# Notebook: nanobody mutations against a TIGR02444 family protein

The target is a TIGR02444 family protein from Alteromonadaceae; the sequence shown may be one domain of it.

Target sequence: MTSAPELTPALFWQHSLAVYAKPGVASACLTLQDDYQVNVNLLLFYQWCYCNQVRVRPSLNNALNTVISQTDAAIQAHREVRRKAKGTSNYEQLKQDELSLEAAQQAALVEAYHHRLPEPEGEREIEQLGIESLYHWLALPTTTETTTLINTVLKA

Starting nanobody, numbered sequentially along the chain: QVQLQESGGGLVQPGGSLRLSCAASGFTGGIVSMRWYRQAPGEEREFVAFIHLVTGEINYADSVKGRFTISRDNGKNTLYLQMNSLKPEDTAVYFCVALAFLEEESWGQGTQVTVSS

This is the structural model for those sequences.
Amino acid sequence: MTSAPELTPALFWQHSLAVYAKPGVASACLTLQDDYQVNVNLLLFYQWCYCNQVRVRPSLNNALNTVISQTDAAIQAHREVRRKAKGTSNYEQLKQDELSLEAAQQAALVEAYHHRLPEPEGEREIEQLGIESLYHWLALPTTTETTTLINTVLKA
Amino acid sequence: QVQLQESGGGLVQPGGSLRLSCAASGFTGGIVSMRWYRQAPGEEREFVAFIHLVTGEINYADSVKGRFTISRDNGKNTLYLQMNSLKPEDTAVYFCVALAFLEEESWGQGTQVTVSS
Repeated sequence: MTSAPELTPALFWQHSLAVYAKPGVASACLTLQDDYQVNVNLLLFYQWCYCNQVRVRPSLNNALNTVISQTDAAIQAHREVRRKAKGTSNYEQLKQDELSLEAAQQAALVEAYHHRLPEPEGEREIEQLGIESLYHWLALPTTTETTTLINTVLKA
Repeated sequence: QVQLQESGGGLVQPGGSLRLSCAASGFTGGIVSMRWYRQAPGEEREFVAFIHLVTGEINYADSVKGRFTISRDNGKNTLYLQMNSLKPEDTAVYFCVALAFLEEESWGQGTQVTVSS
């Protein structure tokens, strides 16, 4: 019996920073965000699951997406304000505030994860660990470009 | 936005040494990695050295292994490149690059290194 690895908001944040700096990952994350409307914190959470052989069953995935739907509009609004302040004395504080919102979203994802373990017995479920399920969860077309981007992030 | 200022470039004879510095300022709290690149006239930018500020991993281009050393100060806001046994082919503009979490890379303006007899 394999226990799930420990995950806290601090560990997820540290994991995210470590992965993001690996070759190609930052560019892939930003392309997926900007061109395909992928939430990068959600993507990094899936990457953590992939690295740690943690299954993302539908009930967990629904909880994660609820977190995103409840939190992401505020981040996007703040990001717009920050981008318009480029070159001003406010820019640095706005970036720090934005990063704090990103960290709060990550903490909410971790909380959702803990409230969904263990998964309920009796659900008729297919394993959701494969990259094909990820395209569905992220609403991504399956193309050479998206496949390359996703593999860069997942296998970092 | 992270702001990067390189210094320490100059003219040196083959076999000589230089130490490049890169000072990071502005928003520095999210920097996860830093790198040195170089670009000779008419050439594409070439990777030189990398340091991962979270894991401590360090990598070098094969062309500089054993001659160049990347390091940083205790505050993690200044990056160094110690360049020993310099050769004419090391002549280039050297760029410091920083990557912050959830951001694109930030590039410095570059510092010229010229190795000539």

Structures and outcomes alike were computed by a structure prediction model, not measured, and may not reflect real binding.

## Trial 1: E103D

Glu103 sat in the binder's third CDR loop. Its backbone hydrogen-bonded to the target's Tyr20, while its side chain lay against Lys95 and formed a salt bridge with it. The mutation kept the negative charge on a shorter side chain.

The candidate was predicted to bind about as well as the starting design, which remained the working design. Asp103 kept the bond to Tyr20, formed salt bridges with both Arg82 and Lys95, and added a hydrogen bond to Tyr91. Either acid probably suits this basic patch, which would explain the small effect.

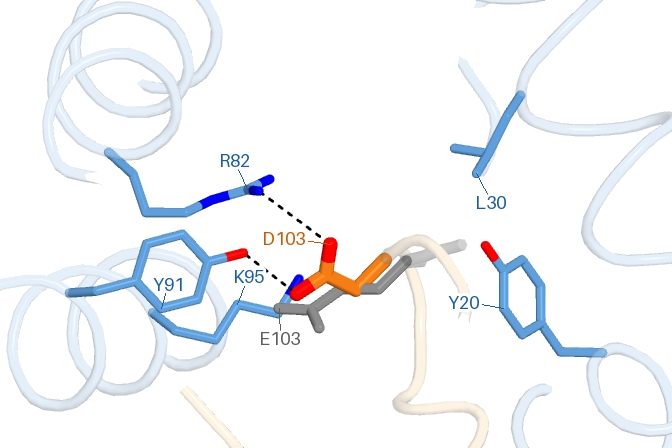
Close-up of E103D with the old side chain in gray, the new one in orange and the target's residues, including Tyr20, Arg82, Tyr91 and Lys95, in blue. Each close-up shows one of several predicted models, with close polar atoms joined by dashes; the text follows the consensus of the predictions, so the two can differ.

## Trial 2: F101P

Phe101, also in the third CDR loop, placed its aromatic ring among the target's Trp13, Ser16, Leu17, Tyr20 and Leu44. Proline is smaller and has no aromatic ring.

This mutation was predicted to impair binding severely, and the working design was kept. The model could not place the variant reliably, so there were no new contacts to read. Loss of the large aromatic side chain from a mostly hydrophobic site is the likely reason.

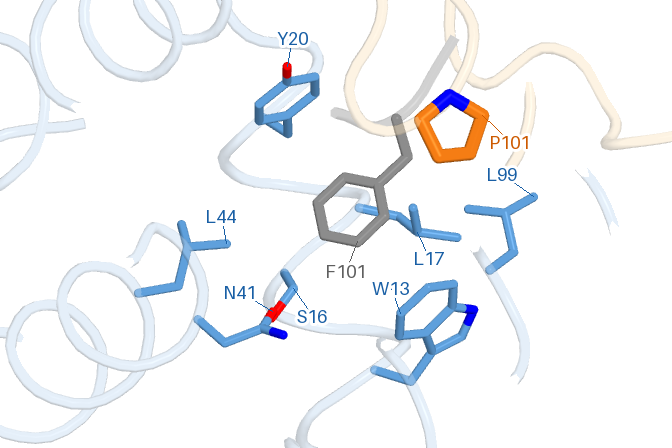
Close-up of F101P beside the target's Trp13, Ser16, Leu17, Tyr20 and Leu44.

## Trial 3: L99W

Leu99, near the start of the same loop, rested against the target's Tyr20, Ala21 and Ala26. Tryptophan is also largely hydrophobic, but much bulkier.

The candidate ranked far lower than the working design, which did not change. Again the model gave no dependable placement. Tryptophan may simply have been too large for the space leucine occupied.

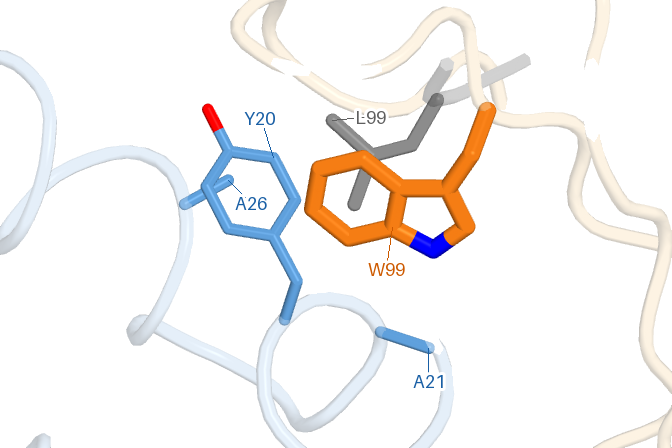
Close-up of L99W beside the target's Tyr20, Ala21 and Ala26.

## Trial 4: L99T

The same leucine, with the same three neighbors on the target, was replaced by threonine, which is smaller and carries a hydroxyl group.

Predicted binding was about level with that of the working design, so leucine stayed. Thr99 kept contact only with Tyr20. Elsewhere, the binder's Ser33 gained a hydrogen bond to the backbone of Ala21, and Leu102 moved against Tyr20, while Glu103 lost its salt bridge with Lys95. These gains and losses may have roughly balanced.

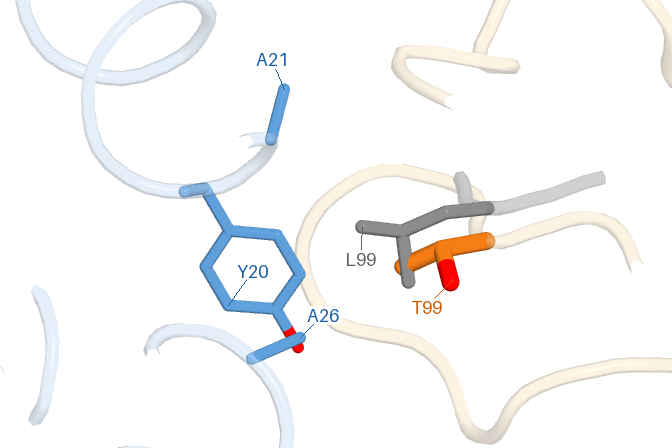
Close-up of L99T beside the target's Tyr20, Ala21 and Ala26.

## Trial 5: L99M

Methionine was the next replacement for Leu99 and its contacts with Tyr20, Ala21 and Ala26. It is hydrophobic like leucine, but longer and unbranched.

The mutation was predicted to diminish binding greatly, and the working design stood. No trustworthy placement emerged, so the contacts cannot explain the drop. It does suggest that hydrophobic character alone was not enough at this position.

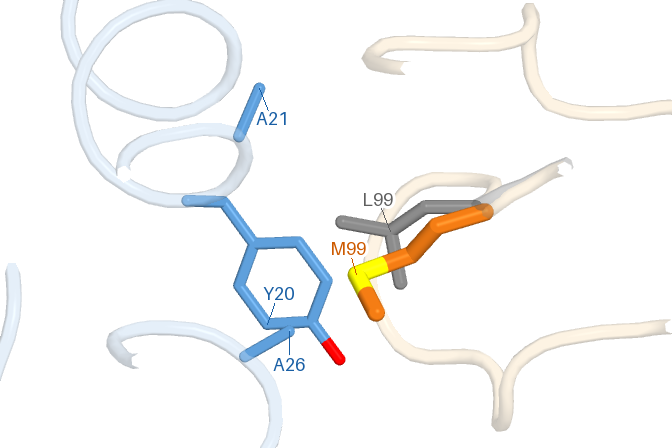
Close-up of L99M beside the target's Tyr20, Ala21 and Ala26.

## Trial 6: L99S

Serine at position 99 is smaller still than threonine, and polar. The leucine it replaced touched Tyr20, Ala21 and Ala26.

The candidate ranked lower, though not drastically so, and was not carried forward. Ser99 made only marginal contact with Ala26. The binder's Phe50 moved closer to the target's Ala21, Lys22 and Pro23, but Val54 lost contact with Leu17, and the Glu103 to Lys95 salt bridge disappeared. Serine was probably too small to fill leucine's place.

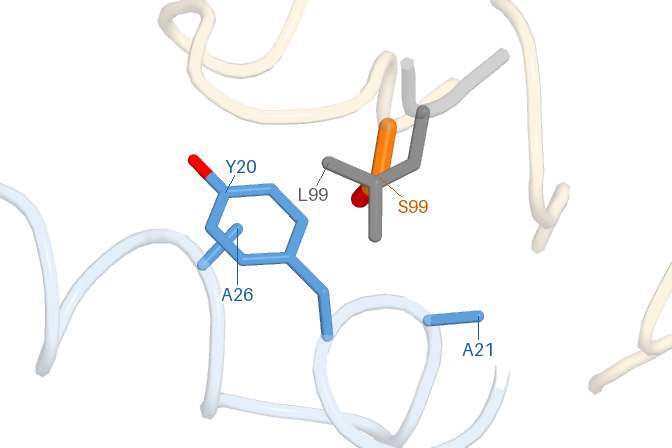
Close-up of L99S beside the target's Tyr20, Ala21 and Ala26.

## Trial 7: F50D

Phe50, in the second CDR loop, had only a slight contact with the target's Ala21. Aspartate replaced its aromatic ring with a small, charged group.

There was no clear predicted change in binding, and the working design was retained. Asp50 had no lasting contact with the target. Nearby, His52 lost its hydrogen bond to the backbone of Ala18, while the backbone of Leu102 gained one to Lys95. Since Phe50 had contributed little contact, its loss may have cost little.

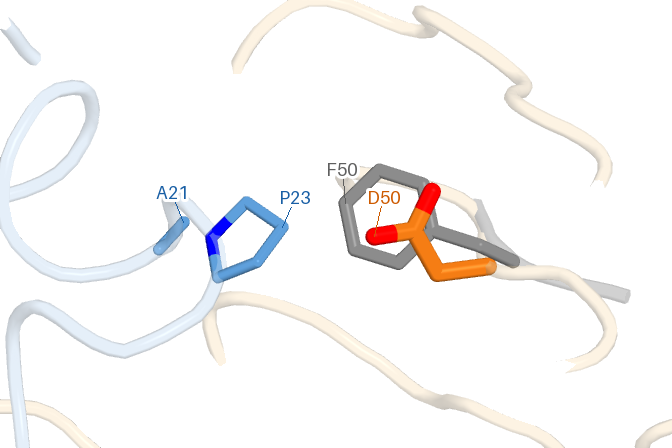
Close-up of F50D near the target's Ala21 and Pro23.

## Trial 8: F27Y, S33R and L102G

Three mutations came together. In the first CDR loop, Phe27 lay against the target's Lys95, Gln96 and Leu99, and Ser33 just reached Ala21. In the third, Leu102 touched Val40 and Glu102, and its backbone hydrogen-bonded to Tyr20.

The combination was predicted to impair binding severely, leaving the working design in place. None of the three new residues could be placed reliably. L102G removed a hydrophobic side chain and S33R added a large charged one; either might have hurt, but the trial cannot separate them.

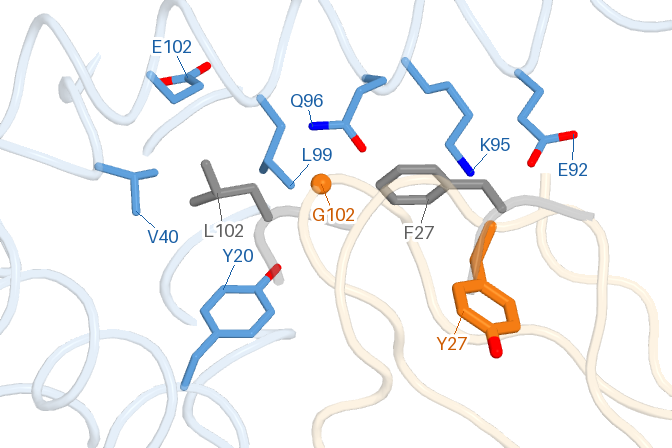
Close-up of L102G and F27Y, with the variant laid onto the earlier design's pose, near the target's Tyr20, Val40, Lys95, Gln96, Leu99 and Glu102.

## Trial 9: G26S and E103D

E103D returned, now paired with G26S. Gly26, at the start of the first CDR loop, made only slight contact with the target's Glu92. Glu103 still had its backbone bond to Tyr20 and its salt bridge with Lys95.

This pair was predicted to improve binding, and both mutations entered the working design. Ser26 touched Glu92 no more than glycine had. Asp103 now formed a salt bridge with Arg82 and a hydrogen bond to Tyr91, while the binder's Glu104 gained a salt bridge with Lys86. Phe27, however, lost its contacts. E103D alone had made little difference, so G26S may have helped, but the contacts do not show how.

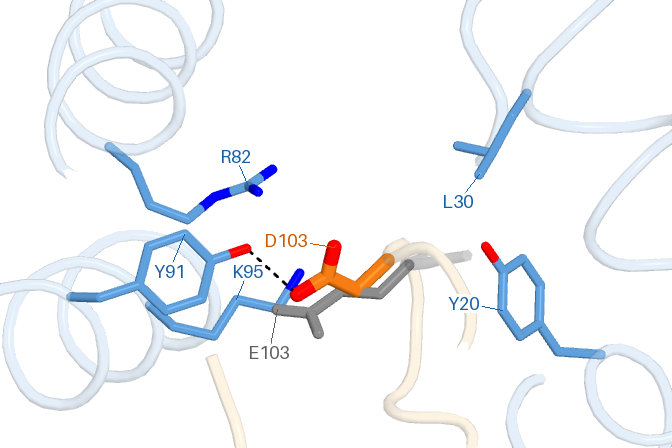
Close-up of E103D near the target's Tyr20, Leu30, Arg82, Tyr91 and Lys95.

## Trial 10: F50Y, H52N and V54I

These three mutations all fell in the second CDR loop. Phe50 grazed the target's Ala21; His52 lay against Ala18 and Ala21 and hydrogen-bonded to the backbone of Ala18; Val54 rested on Leu17 and Ala18.

The candidate ranked higher, and all three mutations were carried forward. Tyr50 settled against Ala21 and Pro23 and hydrogen-bonded to the backbone of Ala21. Ile54 kept valine's neighbors, whereas Asn52 made weaker contact than histidine had. The new tyrosine bond is a plausible source of the gain, though the mutations were not tested separately.

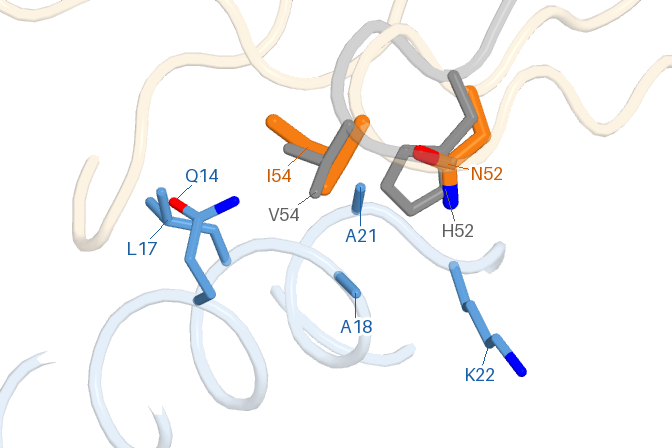
Close-up of H52N and V54I near the target's Gln14, Leu17, Ala18, Ala21 and Lys22.

## Trial 11: G29F

Gly29, in the first CDR loop, came only marginally close to the target's Gln96 and Leu99. Phenylalanine added a large aromatic side chain there.

Predicted binding was essentially unchanged, and glycine stayed in the working design. Phe29 did settle against Gln96, but the binder's Gln1 lost its contact with Tyr91. One contact may have been exchanged for another.

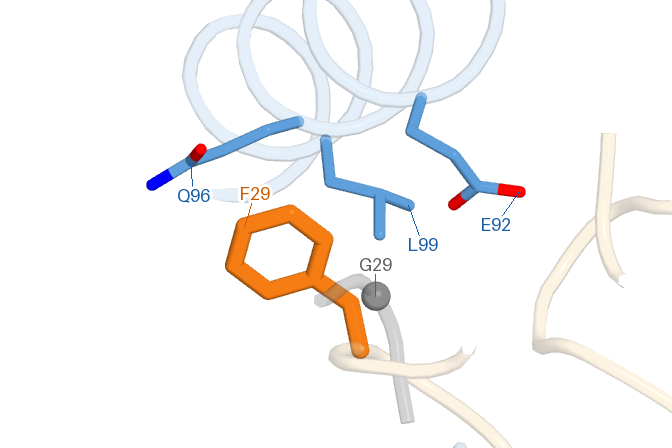
Close-up of G29F near the target's Glu92, Gln96 and Leu99.

## Trial 12: V32L and L102I

Val32, in the first CDR loop, touched the target's Leu17 and Ala21. Leu102, in the third, lay against Tyr20, Val40 and Glu102, with its backbone hydrogen-bonded to Lys95. Both mutations kept a hydrophobic side chain.

Together they were predicted to diminish binding greatly, and neither was kept. Leu32 held its neighbors and added Tyr20, but Ile102 shifted to Arg82, Lys95, Glu98 and the target's Leu99. Phe101 also lost Ser16, Leu44 and its backbone bond to Lys95. Isoleucine's different shape may have disturbed the loop, although V32L was not ruled out as a cause.

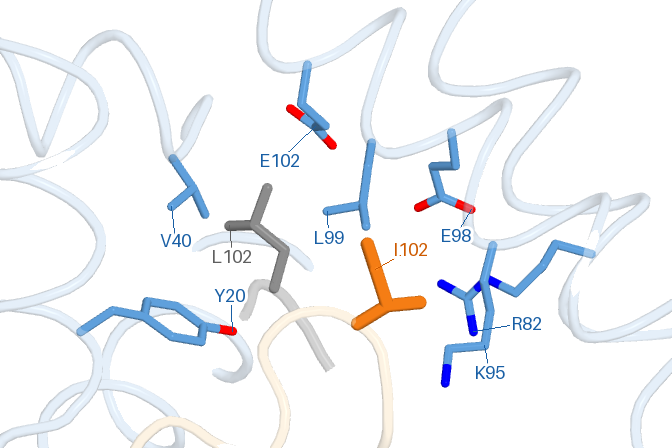
Close-up of L102I near the target's Tyr20, Val40, Arg82, Lys95, Glu98, Leu99 and Glu102.

## Trial 13: F101Y

Phe101 still sat among the target's Trp13, Ser16, Leu17, Tyr20 and Leu44, and its backbone hydrogen-bonded to Lys95. Tyrosine kept the ring and added a hydroxyl group.

The candidate was predicted to bind about equally well, so phenylalanine remained. Tyr101 reproduced every one of those contacts. The shared aromatic ring probably accounts for the similar result, with no evident benefit from the hydroxyl group.

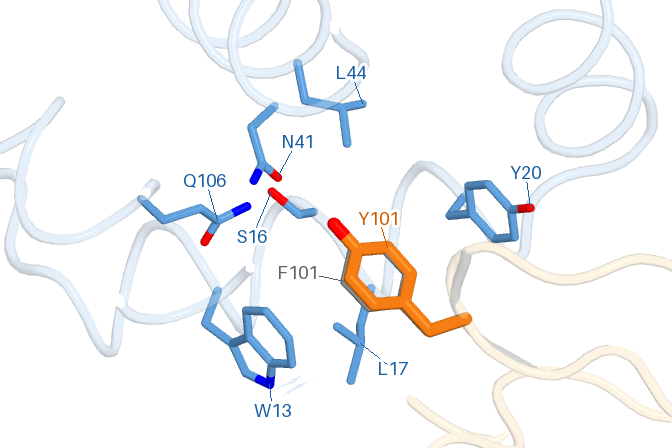
Close-up of F101Y beside the target's Trp13, Ser16, Leu17, Tyr20 and Leu44.

## Trial 14: I54Y, L99T and D103M

Here Ile54 touched the target's Leu17 and Ala18, Leu99 touched Tyr20 and Ala26, and Asp103 combined a backbone bond to Tyr20 with a salt bridge to Arg82 and a hydrogen bond to Tyr91.

The trio ranked far lower, and the working design was unaltered. Tyr54 kept its neighbors, but Thr99 had only faint contact. Met103 moved against Arg82, Lys95, Glu98 and the target's Leu99, and the backbone bonds from Phe101 and Leu102 to Lys95 were lost. Replacing an acid with an uncharged residue beside basic ones may have contributed; the combination does not prove it.

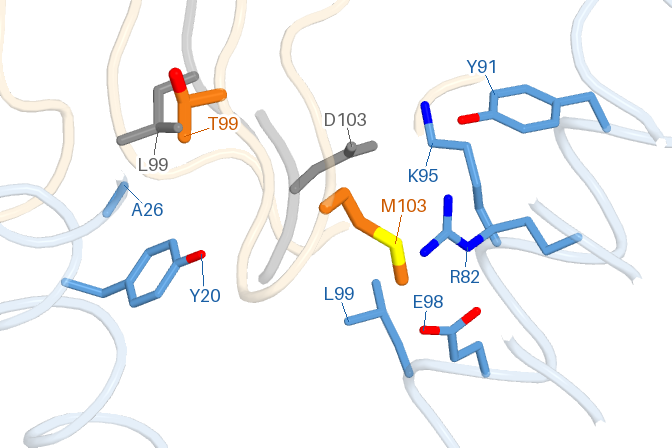
Close-up of D103M and L99T near the target's Tyr20, Ala26, Arg82, Tyr91, Lys95, Glu98 and Leu99.

## Trial 15: R35S and D103S

Arg35 made slight contact with the target's Ala21 and Pro23. Asp103 held its salt bridge with Arg82, its hydrogen bond to Tyr91 and its backbone bond to Tyr20. Serine replaced both residues.

No meaningful predicted change followed, and both original residues stayed. Ser35 lost touch with the target. Ser103 kept the backbone bond to Tyr20 and formed a hydrogen bond to Lys95, while the binder's Thr28 gained one to Glu92. Such polar contacts may have offset the missing salt bridge.

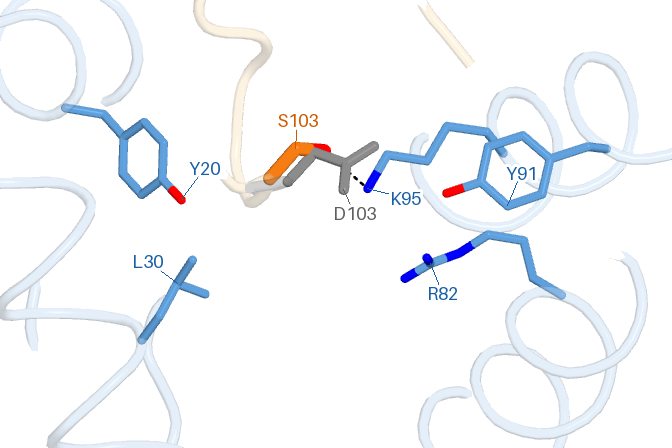
Close-up of D103S near the target's Tyr20, Leu30, Arg82, Tyr91 and Lys95.

## Trial 16: Y50F, I54V and D103E

This candidate restored three residues from the starting design. Tyr50 had been hydrogen-bonded to the backbone of Ala21, Ile54 had rested on Leu17 and Ala18, and Asp103 had engaged Arg82, Tyr91 and Lys95.

The combination was predicted to impair binding, and none of it was adopted. Phe50 retained only a faint contact with Ala21, Val54 kept both neighbors, and Glu103 exchanged the Arg82 salt bridge for one with Lys95. Phenylalanine has no hydroxyl group to replace tyrosine's hydrogen bond, a likely but unisolated part of the loss.

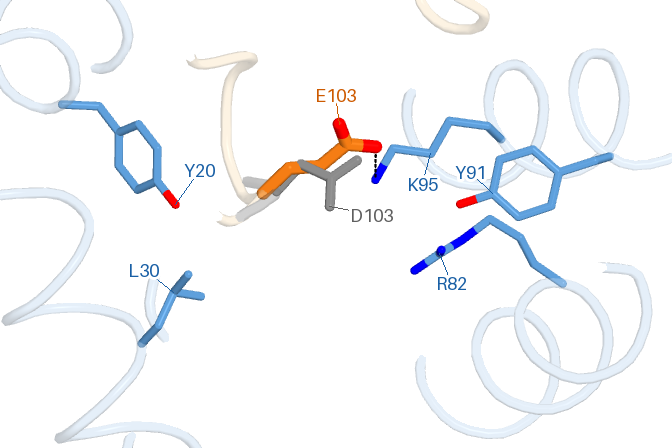
Close-up of D103E near the target's Tyr20, Leu30, Arg82, Tyr91 and Lys95.

## Trial 17: A100P

Ala100, between Leu99 and Phe101 in the third CDR loop, had only slight contact with the target's Tyr20. Proline is more rigid.

The mutation was predicted to boost binding, and it joined the working design. Pro100 touched Tyr20 as lightly as alanine had, so direct contacts do not explain the gain. A stiffer loop is possible, but unproven.

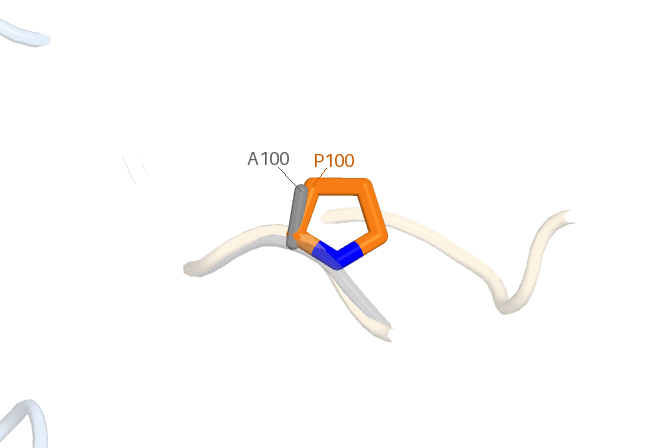
Close-up of A100P, with no target residue close enough to be drawn.

## The resulting design

The best design overall was the one reached with A100P. It also carried G26S, F50Y, H52N, V54I and E103D, and it was predicted to bind far better than the starting nanobody.

Final nanobody sequence: QVQLQESGGGLVQPGGSLRLSCAASSFTGGIVSMRWYRQAPGEEREFVAYINLITGEINYADSVKGRFTISRDNGKNTLYLQMNSLKPEDTAVYFCVALPFLDEESWGQGTQVTVSS

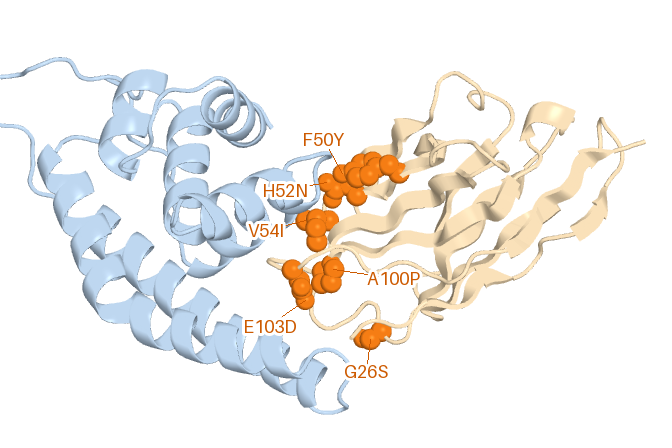
The whole final complex, with the target in pale blue, the binder in pale orange and the side chains that differ from the start shown as orange spheres.

## What this target wants from a binder

The predictions favor a third CDR loop that presents hydrophobic side chains to the target's helices. Position 101 needs an aromatic ring among Trp13, Leu17, Tyr20 and Leu44: phenylalanine and tyrosine were equivalent, while proline was severely harmful. Position 99 favors leucine, with threonine a possible substitute when changed alone. Tryptophan and methionine are best avoided there, and serine appears too small. Leucine is the safest choice at 102, since glycine and isoleucine appeared only in failed combinations. Proline is favored at 100, for reasons the contacts leave open.

Position 103 faces the basic Arg82 and Lys95. Aspartate and glutamate both suit it, but a salt bridge is not strictly required, because serine held its rank when paired with R35S. Methionine there is suspect, though untested alone.

In the second CDR loop, the favored set is tyrosine at 50, able to hydrogen-bond to the backbone of Ala21, asparagine at 52, and isoleucine at 54 against Leu17 and Ala18. Their separate contributions remain unknown. In the first, valine at 32 and serine at 33 fit beside Ala21; larger replacements appeared only in combinations that failed. Serine at 26 may help, while filling position 29 with phenylalanine brought no predicted gain.